# Nanobody contacts on a Zobellviridae coil containing protein

The binder covers a surface formed by the target's strands and the loops and short helical stretch beside them. The target is a coil containing protein from unclassified Zobellviridae, possibly just one domain of it.

Target sequence: MATSKITMAHAQGISGYDANGVRFGVFHGQIVDLKKTPSGCNIILETGEKISMDMCFNRLGKILKDTRGQ

Starting nanobody (VHH) sequence: QVQLVESGGGSVQAGGSLRLSCAASGSIFSSYTMGWYRQAPGKQRELVAAINSRGNTLYADFVKGRFTISRDNAKNTVYLQMNSLKPEDTAVYYCKAEPSSGWGLRNTPAYWGQGTQVTVSS

Backbone model:
């Protein structure tokens, strides 16, 4: 069962919980990459910080794509 | 480099209010995303609120309208107005500055303050 989830997704960014259940929030402009991992994916930030997600790579990618256009 | 100094913490009874301030050094404050995070004993540091250079805001779900982040670029200061405080809000609150750019620079550092203690008693 996945621990990570997106609780708010809108034009400027997303917020939710990472794979450790820790609350996070990032603006779309802070995200430089999304990398697939064996257990899900990592959101890579401009700072070099990583947000570990145990959510499917394609699902998270679709959320990011769909909300950027709003 | 950016230096951040938090202030405004203290003790308050449940239902009370506090206003946190974070003064930033440096002429580029207006181009940074500013954020408030908190860390209670034995827990990981977690998002409370963030505000980007354009003034857009993001809030953690537990905030539920109780806190408001704002910024004053003329004073190089970001604020967190905390209303309807609960004992669960007890934590050290940290200010964070990070690039708001879409410039694509990797490993541009984020900066953290030293933190200010907020204690909410029932």

Residues are numbered sequentially along each chain, with no antibody numbering scheme. All structures and outcomes here are computed predictions, untested by experiment.

In the starting design, the binder's framework lies against target Y17 and V22 to F24, while CDR1 and CDR2 gather around target F27. CDR3 reaches target Q30, E46 and E49. Both chains have an E46, so its owner is always named. Each mutant is built on the current lead, the best design so far, and compared with it.

## Around target F27 and E46

The A50W+T108N mutant alters two regions. Binder A50 in CDR2 packs against target F27, and T108 in CDR3 forms a backbone-to-backbone hydrogen bond with target E46. Binding is examined for this mutant, and the prediction is a large loss relative to the current lead. No reliable pose emerges. Tryptophan may be too bulky for the space alanine occupies beside F27, but the two mutations cannot be judged separately.

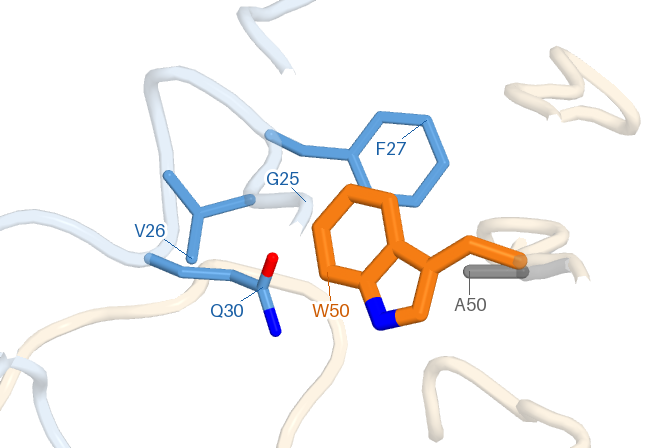
A50W near target G25, V26, F27 and Q30, with the old side chain in gray, the new one in orange and target residues in blue. In every panel, a dashed line is a polar contact in that particular model; the text goes by what most predictions agree on, which may be fewer bonds.

L105N puts a polar amide in place of a CDR3 leucine that only grazes target E46. Predicted affinity following this mutation turns out much lower, and the mutant cannot be placed on the target with confidence. So light a contact does not explain the loss; the leucine may help the loop hold its shape.

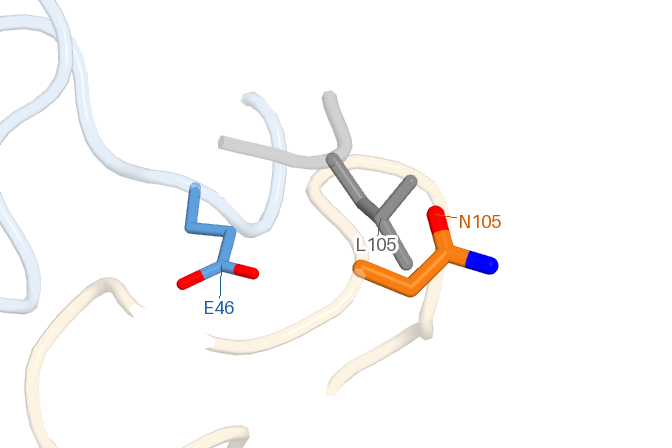
L105N beside target E46.

N56E+T108I changes binder N56, which rests on target Q12 from CDR2, and T108, with its backbone bond to target E46. In the model, the pair renders the binder far more potent at binding the target, and this mutant becomes the current lead. E56 still rests on Q12 and I108 keeps the backbone bond, so these contacts do not account for the gain. Neither mutation is tested alone, and the credit stays with the pair.

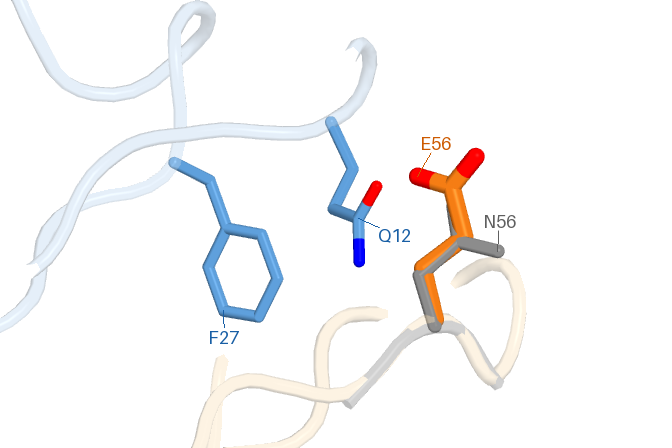
N56E with target Q12 and F27.

## CDR3 beside target G29

G102N adds a side chain to a CDR3 glycine that, in the current lead, hydrogen bonds backbone to backbone with target G29. From what the model says, it likely diminishes binding a great deal. N102 has no stable contact with the target, and binder I108 also loses its bond to target E46. A second loss six residues away suggests that the loop as a whole shifts.

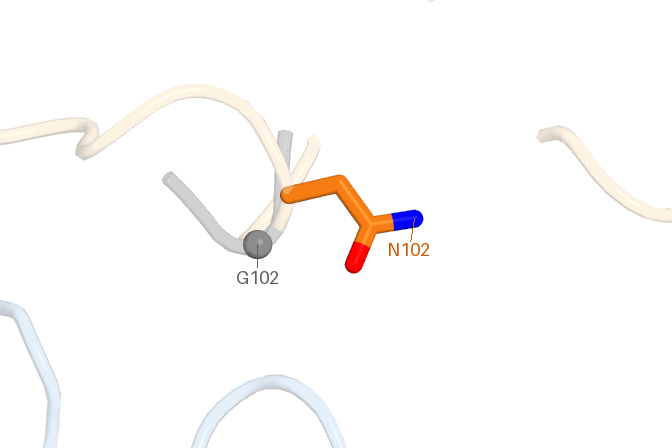
Close-up of G102N in the binder's CDR3.

What is modeled next is G102V, a branched, nonpolar replacement for the same glycine bonded to target G29, and it appears to impair binding severely. The model finds no dependable pose. Since a polar and a nonpolar residue both fare badly, the likelier problem is having a side chain here at all. Glycine fits tight spaces and adopts backbone angles that other residues resist.

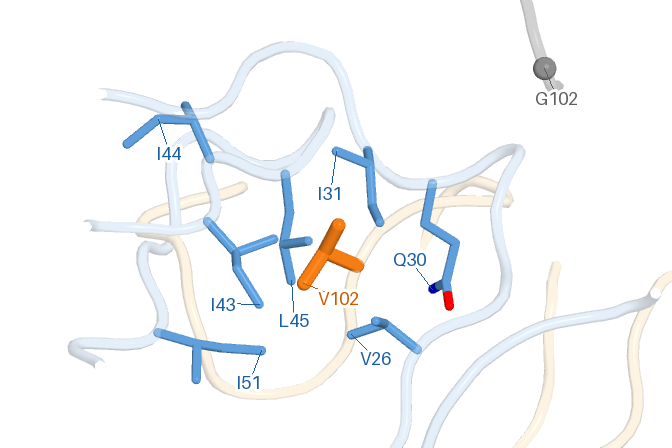
G102V with nearby target residues, including V26, Q30, I31 and L45.

## The strand face and the acidic residues

L58G+K96N removes two different kinds of contact. Binder L58 in CDR2 lies across target Q12, G13, G25, V26 and F27, while K96 in CDR3 forms a salt bridge with target E49. For this mutant, the computed result is a large loss of binding relative to the current lead, with no trustworthy pose. Glycine offers no side chain to cover the strands, and asparagine has no charge to pair with E49. Either change could be responsible.

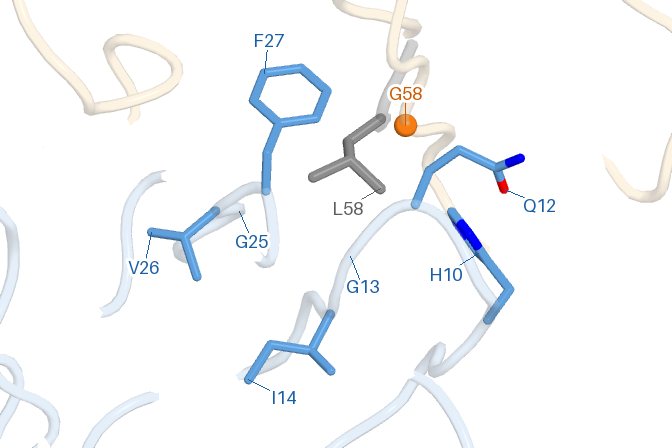
L58G over target Q12, G13, G25, V26 and F27.

N107W replaces a CDR3 asparagine whose backbone bonds to the backbone of target E46. Modeled affinity following the mutation turns out far lower, and the placement of the binder becomes uncertain. Tryptophan has the same backbone groups, but its large ring may keep them from getting close enough. A position that bonds through its main chain can still be selective about its side chain.

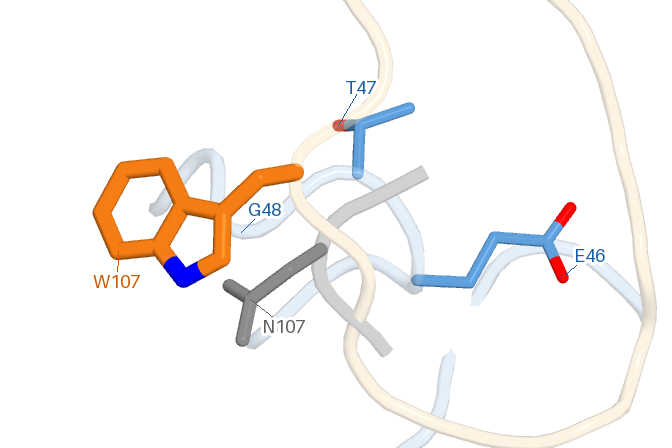
N107W next to target E46, T47 and G48.

S101Y+R106V changes two polar CDR3 residues. Binder S101 hydrogen bonds to target E46 through both backbone and side chain, and R106 packs on target V32 while forming a salt bridge with D33. The pair is predicted to render the binder much less potent at binding the target, and no convincing complex forms in the model. Tyrosine holds its hydroxyl much farther out than serine does, and valine cannot pair with an aspartate. Both are plausible causes.

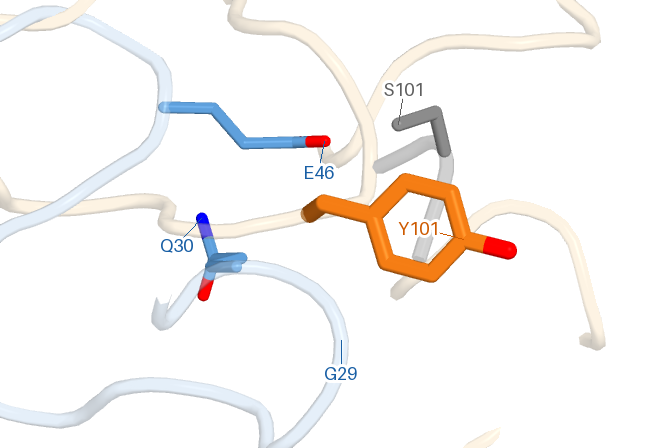
S101Y with target G29, Q30 and E46.

K96E+S100T reverses the charge of the binder lysine paired with target E49 and adds a methyl group to S100, which just brushes target E46. According to the model, this likely diminishes binding sharply. The pose is unresolved. A glutamate facing E49 would swap attraction for repulsion, which fits the earlier loss with K96N, although both mutants carry a second mutation.

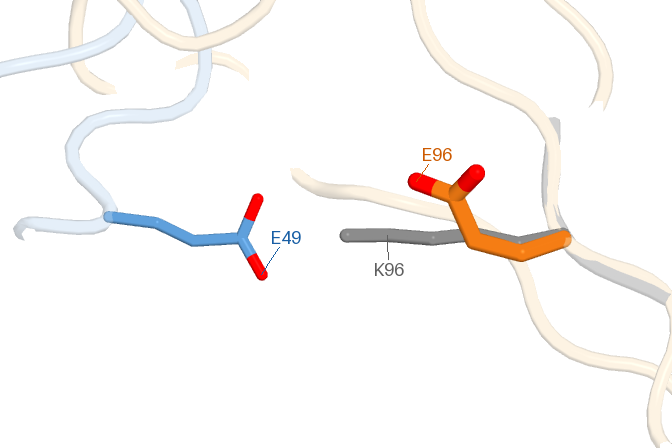
K96E opposite target E49.

## CDR3 near G29 and CDR2 on the strands

G102A gives the binder glycine bonded to target G29 just a methyl group. When modeled, it appears to impair binding, though less severely than asparagine or valine does. A102 keeps no consistent contact with the target. Even the smallest addition has a cost, supporting the inference that this spot needs glycine's size or flexibility.

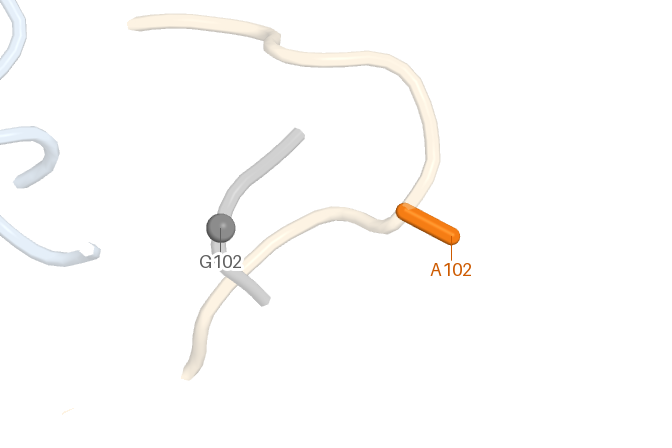
Close-up of G102A in the binder's CDR3.

L58I moves the branch point of the binder leucine that spans target Q12, G13 and G25 to F27, leaving its size unchanged. The predicted result is a gain in binding over the current lead, and I58 is carried forward alongside E56 and I108. The isoleucine packs on G13, V26 and F27, no longer on Q12 or G25. Its narrower footprint may be a closer fit, since target glycines leave a flat surface for a nonpolar side chain to settle on. Isoleucine also tends to favor an extended backbone, which could steady this part of CDR2.

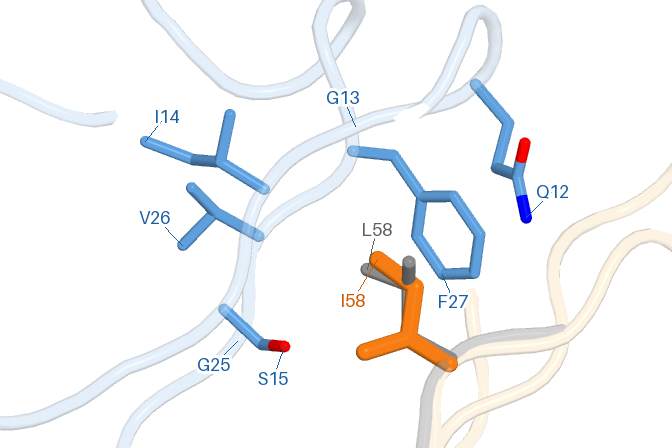
L58I over target Q12, G13, G25, V26 and F27.

Y59L+S101R changes binder Y59 in CDR2, which lightly touches target M8 and S15, and S101. In the current lead, that serine bonds to the backbone of target G29 as well as to target E46. Computed affinity following these mutations turns out lower. L59 skims only S15, R101 makes only glancing contact with target E46, and binder G104 and L105 lose their backbone bonds to that glutamate. An arginine near an acid looks attractive, but like tyrosine it may be too large to replace serine within this hydrogen bond network. Y59L may also contribute.

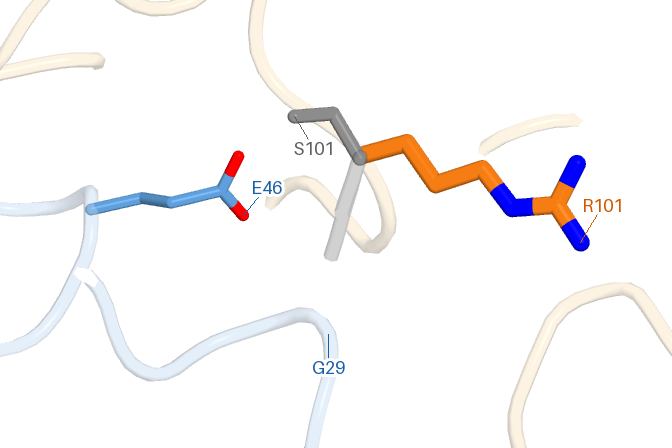
S101R with target G29 and E46.

## Packing against target T47 and F27

P99Q replaces a CDR3 proline that packs against target E46 and T47. The model expects it to render the binder far less potent at binding the target. Q99 makes no lasting target contact. Proline provides a compact packing surface and restricts the backbone, so a flexible glutamine probably gives up both the contact and some of the loop's shape.

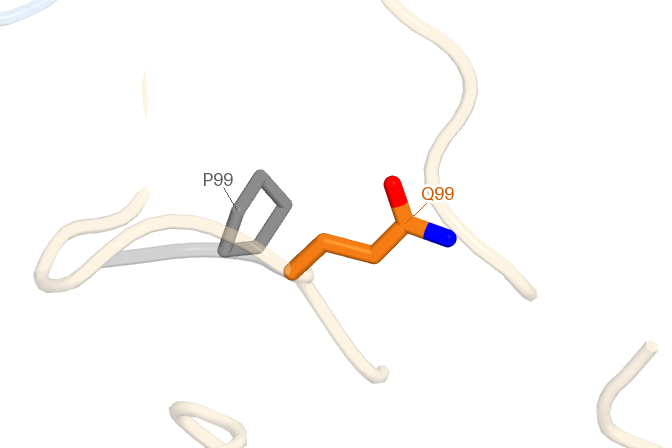
Close-up of P99Q in the binder's CDR3.

I58V trims one carbon from the binder isoleucine lying on target G13, V26 and F27. Going by the model, it likely diminishes binding greatly, and no well-defined pose remains. Valine shares isoleucine's branching and preference for an extended backbone, so those traits alone are not enough. Leucine and isoleucine both reach farther, which suggests that the side chain must be long enough to fill this space.

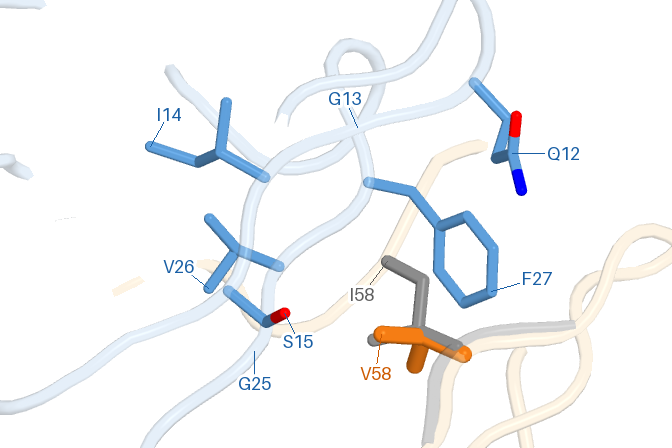
I58V over target G13, G25, V26 and F27.

N52L is modeled at a CDR2 asparagine that packs on target F27, and it appears to impair binding heavily. The mutant has no credible pose. Leucine might seem a natural partner for an aromatic ring, and the packing contact alone does not explain the loss. Asparagine's flat, polar amide may fit better or help organize CDR2.

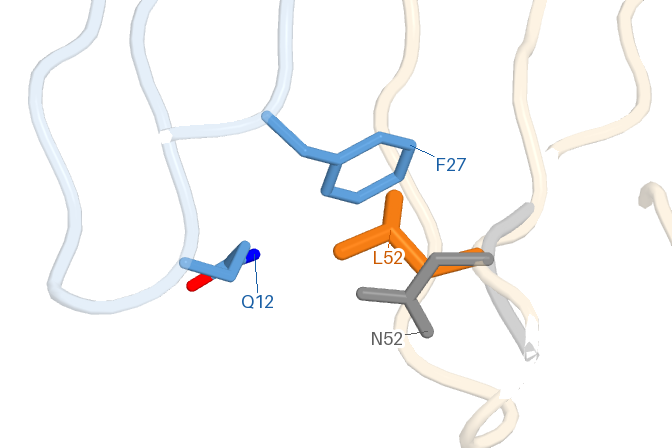
N52L beside target Q12 and F27.

I58E+W103R introduces charges at binder I58, on target G13, V26 and F27, and at W103 in CDR3, which has only marginal contact with target E46. The predicted result is a large loss of binding relative to the current lead, with the pose left in doubt. Burying a carboxylate against a nonpolar patch is generally costly, in keeping with the other mutants at position 58, but the effect of W103R cannot be separated out.

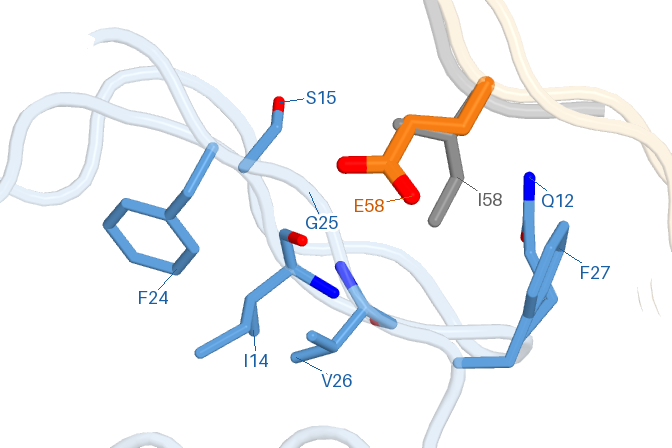
I58E over target I14, S15, V26 and F27.

## The whole interface

The best design overall is N56E+L58I+T108I. It is predicted to bind far better than the starting design, and its interface is modeled with confidence.

Final sequence: QVQLVESGGGSVQAGGSLRLSCAASGSIFSSYTMGWYRQAPGKQRELVAAINSRGETIYADFVKGRFTISRDNAKNTVYLQMNSLKPEDTAVYYCKAEPSSGWGLRNIPAYWGQGTQVTVSS

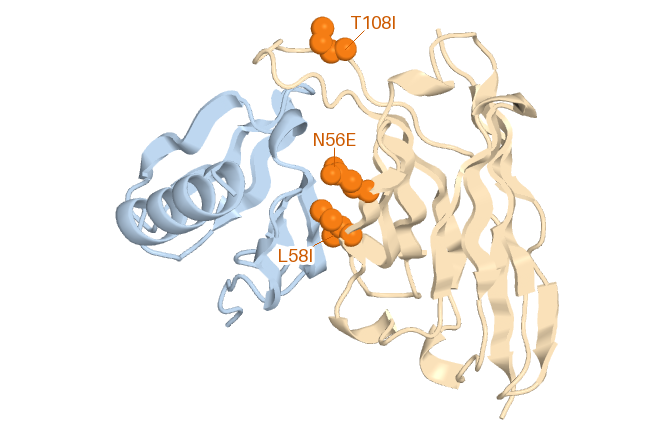
The final complex, with the target in pale blue, the binder in pale orange and the side chains that differ from the start as orange spheres.

## What this target wants from a binder

On the patch formed by target G13, V26 and F27, the predictions favor a nonpolar side chain of sufficient reach at binder position 58, with isoleucine ahead of leucine and valine too short. Around F27, they favor keeping A50 and N52. E56 and I108 are favored as a pair.

Target E46 is the hub for CDR3, hydrogen bonding with the backbones of binder S100, S101, G104, L105, N107 and I108 and with the S101 side chain. The predictions favor preserving the loop that presents these groups, especially P99, G102, L105 and N107, and probably a small serine at 101.

The predicted interface also pairs opposite charges: binder K96 with target E49, binder R106 with target D33, and binder E46 and D61 with target R23. The first two are changed only in double mutants, and the framework pairings are untested.

The predictions argue against any side chain at binder position 102, added bulk at 101 or 107, and a shortened or charged residue at 58. They also call for caution with lightly touching CDR3 residues, which may matter more than their contacts suggest.